# Reading a minibinder's interface with a Pam3 gp18 domain protein

The starting design is a helical minibinder of 86 residues that lays its second helix against the target, a cyanophage baseplate Pam3 plug gp18 domain-containing protein from Alcaligenaceae.

Target sequence: MRQIPLSLDPNQSLGVVLGGQNCKIRLAQRSTGLYLDLFVNDAPVVQSVLCRDRVKIVRGEHLGFVGELVFIDRFGRLDPDYSGLTGRFALVYIEAHEL

Starting binder sequence: SRRLILRAIDEAERALERYYDGEGVEEEEVDLLFIKALVHFNEEREDPHLRRLGEEFGELSRAFKRGGTKEDVLRTLRRIKREAEQ

In silico complex, binder last:
Amino acid sequence: MRQIPLSLDPNQSLGVVLGGQNCKIRLAQRSTGLYLDLFVNDAPVVQSVLCRDRVKIVRGEHLGFVGELVFIDRFGRLDPDYSGLTGRFALVYIEAHEL
Amino acid sequence: SRRLILRAIDEAERALERYYDGEGVEEEEVDLLFIKALVHFNEEREDPHLRRLGEEFGELSRAFKRGGTKEDVLRTLRRIKREAEQ
Repeated sequence: MRQIPLSLDPNQSLGVVLGGQNCKIRLAQRSTGLYLDLFVNDAPVVQSVLCRDRVKIVRGEHLGFVGELVFIDRFGRLDPDYSGLTGRFALVYIEAHEL
Repeated sequence: SRRLILRAIDEAERALERYYDGEGVEEEEVDLLFIKALVHFNEEREDPHLRRLGEEFGELSRAFKRGGTKEDVLRTLRRIKREAEQ
């Protein structure tokens, strides 16, 4: 299980290796919340998923990704937004065997 | 599942004991184990008993981050574990 480092940018894209998988994560802040895209080996797995506190983003059932992503509010129960991405709101990768 | 909740709480308990005893466990490692438990609690949020215990475990996580003592943190964790077994 691992925290994915983020920036305070309302629109950001990062490459990261998760469980041996070459992933790209895109985050986009909209007026309705923070949205996530996940690509594995340049193929989309999920797109425009609204991030909610403690709610699994991929849900483990989707073909093409092993494991899970989740945002958590470290200090409360708020859904994430870009202004707290370096402290309050953590993006966490959970290994498949921990699910 | 309740099984995954209880396993995650056990992992957090062992890490907390080592953290407080200075046995090479860092605060960040304990914090990640709290996070795992909270995710498992949230998957059981339709059960009012487990939902309530998940909220209490979230409060415990915050108390730990604010510098709660070994005695207070472990006592609360063990109570939540016992209630989650019921």

On binder helix 2, L32, I35, L38 and V39 cover a hydrophobic patch made of the target's M1, V70, I72, V92 and I94, with salt bridges on either side. Helix 3 lies against the target loop holding R74, F75 and R77, and helix 1 reaches the target's last residue, L99.

All structures and binding changes here are computed predictions, not laboratory observations. Each variant is compared with its parent, the best design up to that point, and every replacement is in the binder.

## 1. L4→K + D31→E + E43→D

Binder L4 rests on target L99, while D31 and E43 form salt bridges with target R74 and K56. What happens if the leucine becomes lysine, the first acid lengthens and the second shortens?

The variant comes out far ahead in the prediction and becomes the parent. All three positions keep their partners. Binder L32 gains target V92, while V39 loses target I94 and K36 its salt bridge to target E98. The new acid lengths may fit better, but the contacts do not explain so large a gain.

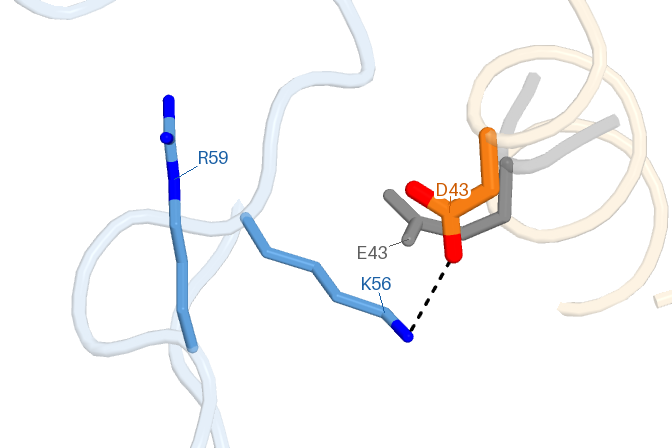
E43→D near target K56 and R59, with the old side chain gray, the new one orange and target residues blue. These views use one predicted model apiece and draw its polar contacts as dashes; the discussion ignores those that don't recur across predictions.

## 2. E31→D + L38→Y + K65→A

Binder E31 pairs with target R74, L38 lies against target R54 and I72, and K65 touches target F75 and hydrogen-bonds to the R74 backbone. How do a shorter acid, a tyrosine and an alanine fare?

They come out far behind in the prediction, with no reliable placement on the target. Tyrosine may fit poorly in leucine's space, and alanine cannot make lysine's hydrogen bond.

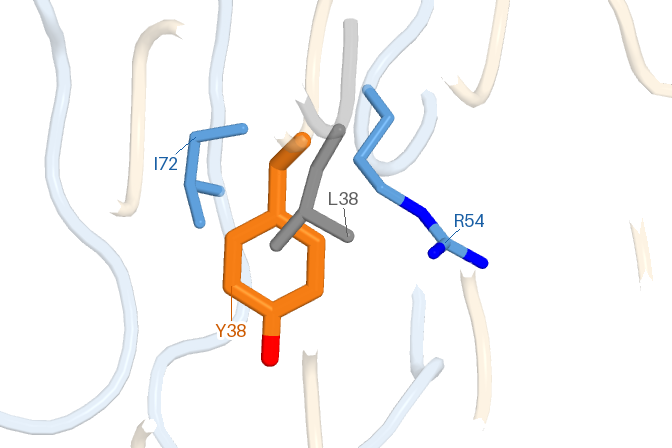
L38→Y beside target R54 and I72.

## 3. L33→Y + E55→R

Binder L33 only grazes target M1, and E55 forms a salt bridge with target R77. What follows from enlarging one and reversing the other's charge?

The prediction puts this variant behind. Y33 now rests on target M1, but R55 brings a positive charge close to target R77. That repulsion probably outweighs the added packing.

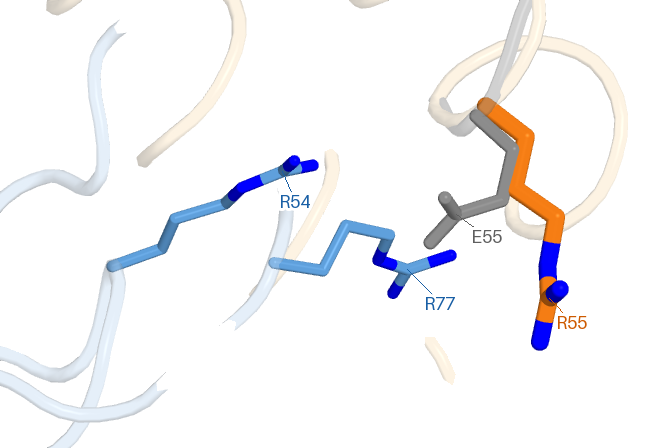
E55→R with target R54 and R77.

## 4. V39→D + G58→Y

Binder V39 sits against target K56 and V70, and G58 brushes target R54. What do an acid and a large ring do here?

The pair comes out far behind, and the predicted binding arrangement is uncertain. Burying a charge against target V70 is likely costly, and there may be no room for tyrosine where glycine sits.

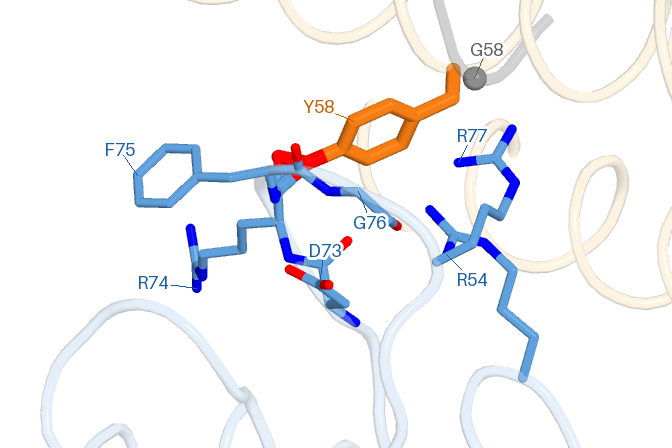
G58→Y with target R54 and the stretch from D73 to R77.

## 5. E28→D + E31→G + L38→I

Binder E28 has no lasting partner, E31 pairs with target R74, and L38 touches target R54 and I72. How does the design respond to shortening one acid, removing the other and reshaping the leucine?

It falls far behind in the prediction. G31 makes no steady contact, I38 misses target I72, and binder K65 loses both target F75 and the R74 backbone. Weaker anchoring on this side of the interface is the likely cause.

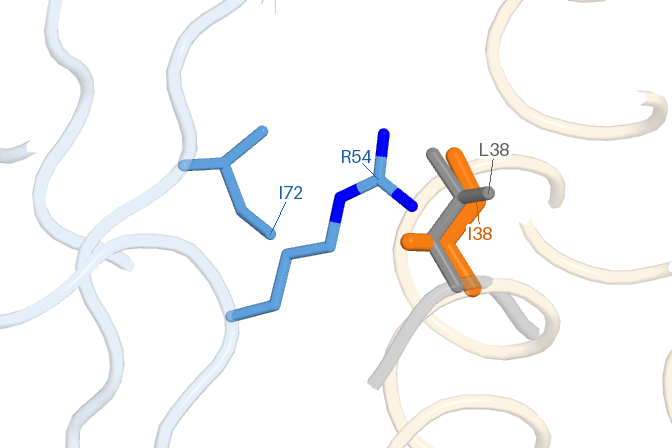
L38→I beside target R54 and I72.

## 6. L32→I + K36→L + D43→P

Binder L32 touches target M1 and V92, K36 meets target M1 and the E98 backbone, and D43 pairs with target K56. What comes of isoleucine, leucine and proline in their places?

This variant comes out far behind, with no dependable predicted complex. Proline is a plausible cause, since it removes the charge and tends to disrupt helices, but the three effects cannot be separated.

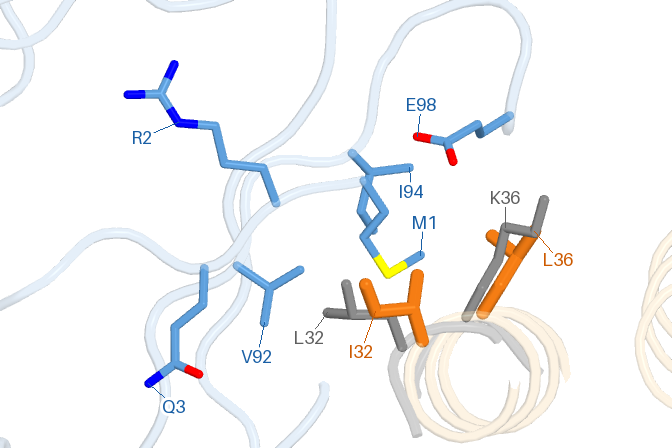
K36→L and L32→I near target M1, V92, I94 and E98.

## 7. E31→R + L32→E

Binder E31 pairs with target R74, and L32 covers target M1 and V92. What if the first turns positive and the second negative?

The result is far behind in the prediction, and the binder finds no convincing position. Arginine would be expected to repel target R74, while glutamate is a poor partner for two hydrophobic side chains.

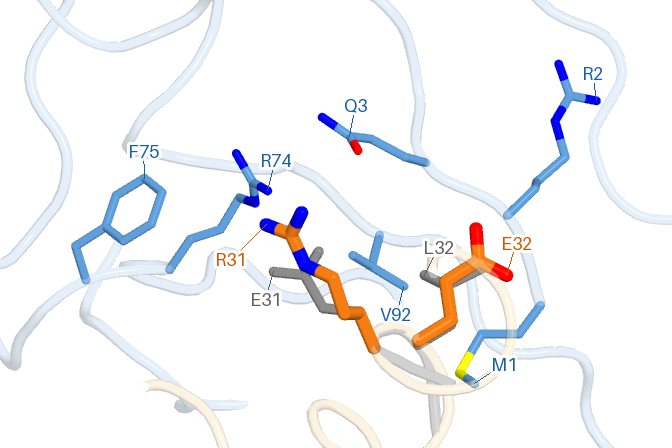
L32→E and E31→R, laid onto the parent's pose, near target M1, R74, F75 and V92.

## 8. K4→M + K36→Y

Binder K4 leans on target L99, while K36 touches target M1 and hydrogen-bonds to the target's E98 backbone. How do two uncharged replacements compare?

They come out far behind, and the prediction leaves the binder's placement unresolved. A rigid ring may be hard to fit at position 36, although losing the charge at position 4 could also matter.

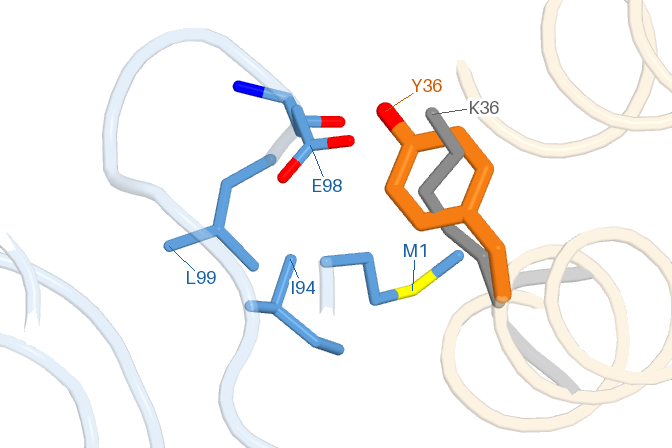
K36→Y, laid onto the parent's pose, with target M1, I94, E98 and L99.

## 9. E31→Q + R62→V + K65→R

Binder E31 pairs with target R74, whose backbone accepts a hydrogen bond from K65. Both K65 and R62 touch target F75, with R62 close to positive target R54. What happens with two charges removed and lysine exchanged for arginine?

In the prediction, the variant comes out behind. Q31 hydrogen-bonds to target R74, V62 keeps target F75, and R65 keeps the backbone bond but shifts its packing to target R74. Losing the salt bridge may cost more than easing the repulsion saves.

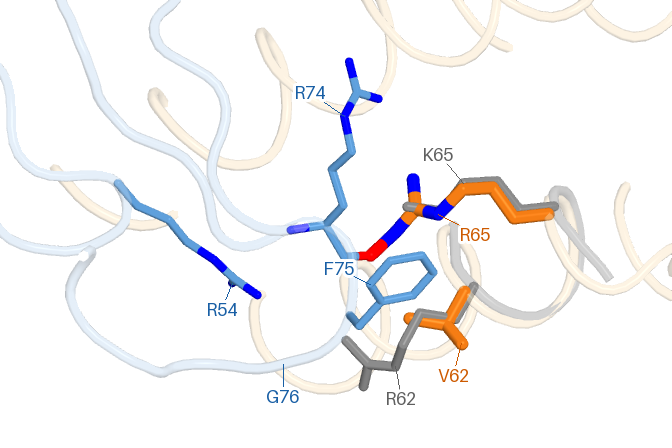
K65→R and R62→V with target R54, R74, F75 and G76.

## 10. K36→H + N42→Y + K65→M

Binder K36, N42 and K65 hydrogen-bond to the target backbone at E98, R54 and R74 respectively, and N42 also bonds to target R77. How do two rings and a methionine fare?

The prediction places them behind the parent. H36 keeps its bond, but Y42 only packs against target R54 and V55, and M65 against target R74 and F75. Among other shifts, binder L38 loses target I72. The new contacts apparently do not make up for the lost ones.

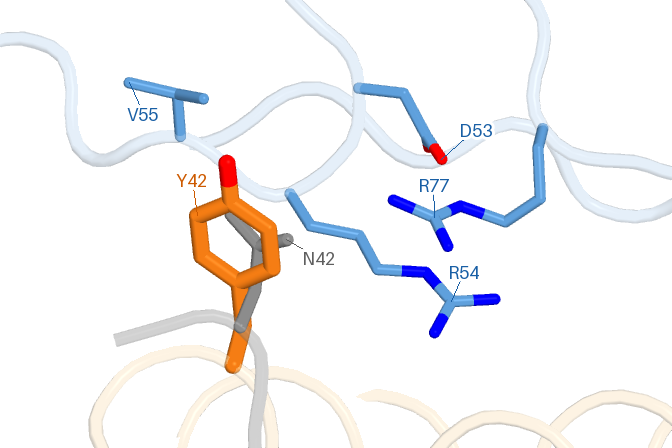
N42→Y among target D53, R54, V55 and R77.

## 11. K36→L + H40→F

Binder K36 meets target M1 and the E98 backbone, while H40 only skims target K56 and L99. What if both become hydrophobic?

This pair comes out ahead in the prediction and is carried forward in the new parent. L36 lies against target M1 and I94, F40 rests on target L99, and binder R7 gains hydrogen bonds to the target backbone at E98 and L99. Together, the replacements probably extend the hydrophobic interface toward the target's C-terminus.

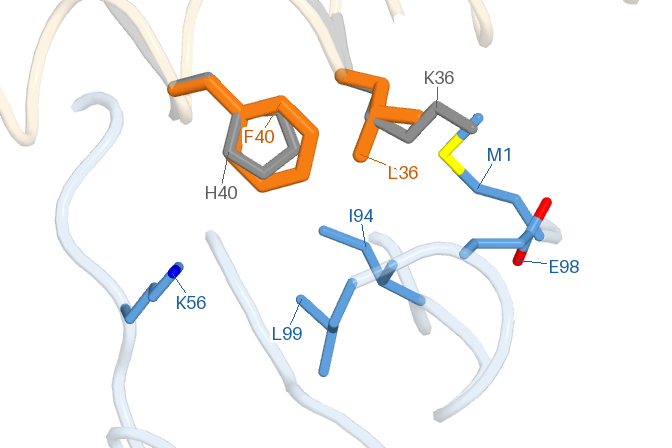
K36→L and H40→F with target M1, K56, I94, E98 and L99.

## 12. N42→V + G54→Y

Binder N42 hydrogen-bonds to the backbone of target R54, a residue that binder G54 scarcely reaches. What do valine and tyrosine bring?

The variant lands far behind its new parent in the prediction, without a trustworthy docked position. Valine's side chain cannot make the hydrogen bond, and tyrosine may crowd target R54.

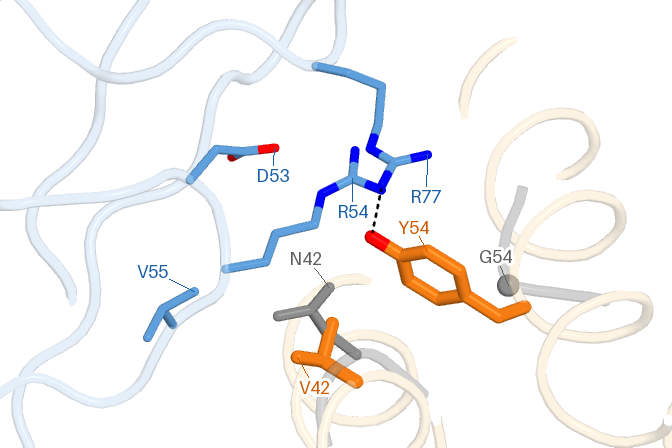
N42→V and G54→Y near target D53, R54, V55 and R77.

## 13. L36→F + D43→N

Binder L36 touches target M1 and I94, and D43 pairs with target K56. How do a larger hydrophobic residue and a neutral amide compare?

They come out far behind, with no clear binding mode predicted. Asparagine gives up the salt bridge, and phenylalanine, like tyrosine before it, may be too bulky for position 36.

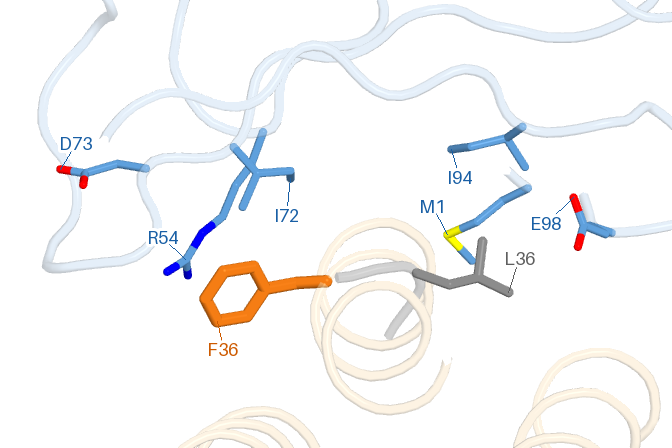
L36→F with target residues including M1, I94 and E98.

## 14. L38→F + D43→E

Binder L38 contacts target R54 and I72, and D43 pairs with target K56. What happens when a ring accompanies the return of the starting glutamate?

The prediction leaves this variant far behind. E43 keeps the salt bridge, but F38 misses target I72 and the binder shifts, taking L32 off target V92 and R62 off target F75. A poorly fitting ring could explain this, though the longer acid may contribute.

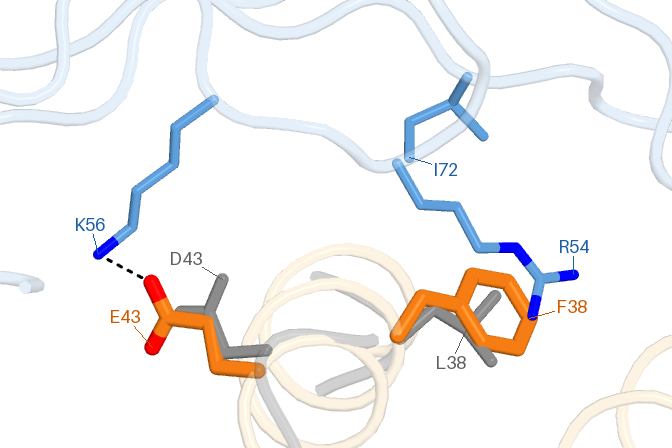
L38→F and D43→E with target R54, K56 and I72.

## 15. D43→L + K65→Y

Binder D43 pairs with target K56, and K65 meets target F75 and the R74 backbone. How does the interface take to leucine and tyrosine here?

The design comes out far behind, and its predicted position is unreliable. Losing a salt bridge on one edge and probably a backbone hydrogen bond on the other may leave it poorly anchored.

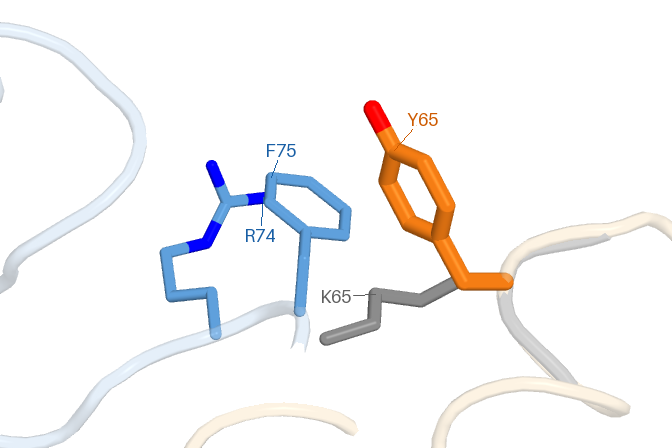
K65→Y, laid onto the parent's pose, beside target R74 and F75.

## 16. L38→H + F40→I

Binder L38 lies against target R54 and I72, and F40 against target L99. What if the first becomes polar and the second smaller?

In the prediction, this comes out far behind. H38 hydrogen-bonds to target R54 but loses I72, I40 has no stable partner, and binder L32 and I35 leave target V92. A new salt bridge from binder E59 to target R77 seems unable to offset the lost hydrophobic packing.

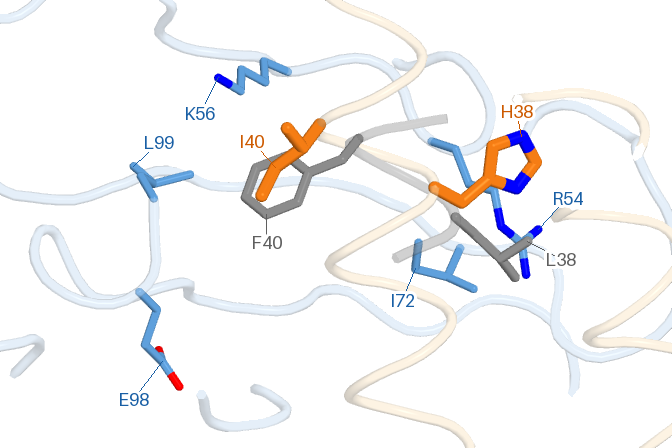
L38→H and F40→I with target R54, K56, I72, E98 and L99.

## 17. E31→I + L38→A + F40→Y

Binder E31 pairs with target R74, L38 covers target R54 and I72, and F40 touches target L99. What follows from removing the charge, trimming the leucine and adding a hydroxyl to the ring?

The combination ends far behind in the prediction, with no well-defined complex. Isoleucine cannot form the salt bridge, and alanine is probably too short to reach target I72. Tyrosine's share is unclear.

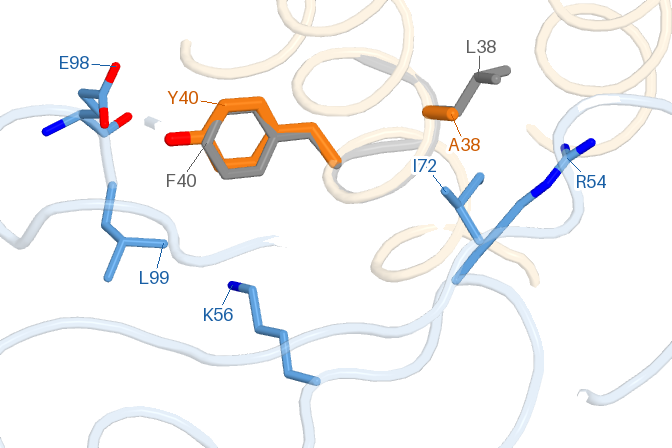
F40→Y and L38→A, laid onto the parent's pose, near target R54, I72 and L99.

## 18. V39→F + D43→W

Binder V39 touches target K56 and V70, and D43 pairs with that same lysine. How do two large aromatic residues fare?

They come out far behind in the prediction. F39 adds target I94, but W43 touches target K56 without a salt bridge. Binder K4 gains a bond to the target backbone, while R7 loses both of its own and L32 leaves target V92. Extra bulk and lost charge may both be responsible.

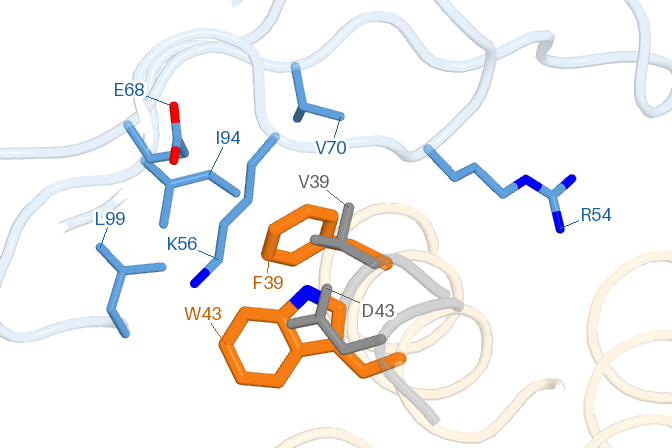
V39→F and D43→W with target residues including K56, V70 and I94.

## 19. E31→D + F40→H

Binder E31 pairs with target R74, and F40 rests on target L99. What happens when both return to their starting residues?

The variant comes out behind in the prediction. Both contacts survive and binder N42 gains a bond to target R77, but R7 loses its bonds to the target backbone and K65 leaves target F75. The parent's residues may help seat other parts of the binder.

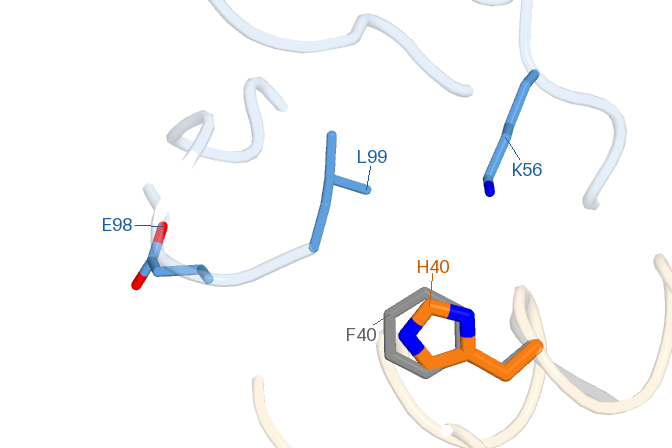
F40→H near target K56, E98 and L99.

## What the target wants from a binder

The best design is variant 11, which carries L4→K + D31→E + K36→L + H40→F + E43→D. It comes out far ahead of the start in the prediction, with a confidently modelled interface.

Final binder sequence: SRRKILRAIDEAERALERYYDGEGVEEEEVELLFILALVFFNDEREDPHLRRLGEEFGELSRAFKRGGTKEDVLRTLRRIKREAEQ

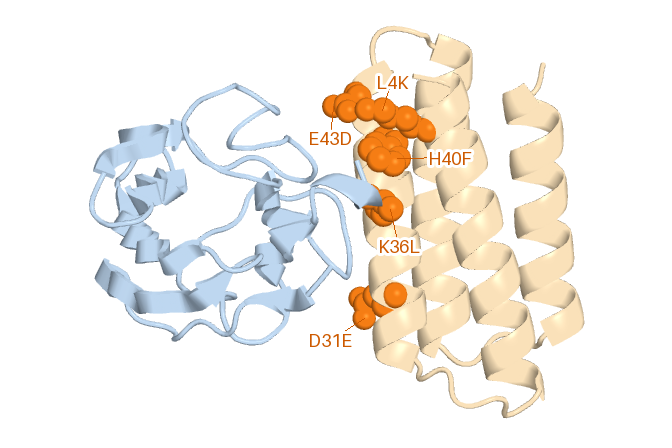
The final complex, with the target pale blue, the binder pale orange and side chains that differ from the start as orange spheres.

Because replacements always come in groups, preferences at single positions are inferences. The predictions favor an aliphatic core on binder helix 2, with L32, I35, L36, L38 and V39 covering target M1, V70, I72, V92 and I94, and binder F40 extending it to target L99. Every variant that replaces binder L38 falls far behind.

Around that core, they favor two binder acids, E31 facing target R74 and D43 facing target K56, along with side chains at binder positions 7, 42 and 65 that donate hydrogen bonds to the target backbone. They disfavor removing those acids, putting positive charge at 31 or 55, burying acids at 32 or 39, and placing large rings at 36, 38, 39 or the glycines at 54 and 58.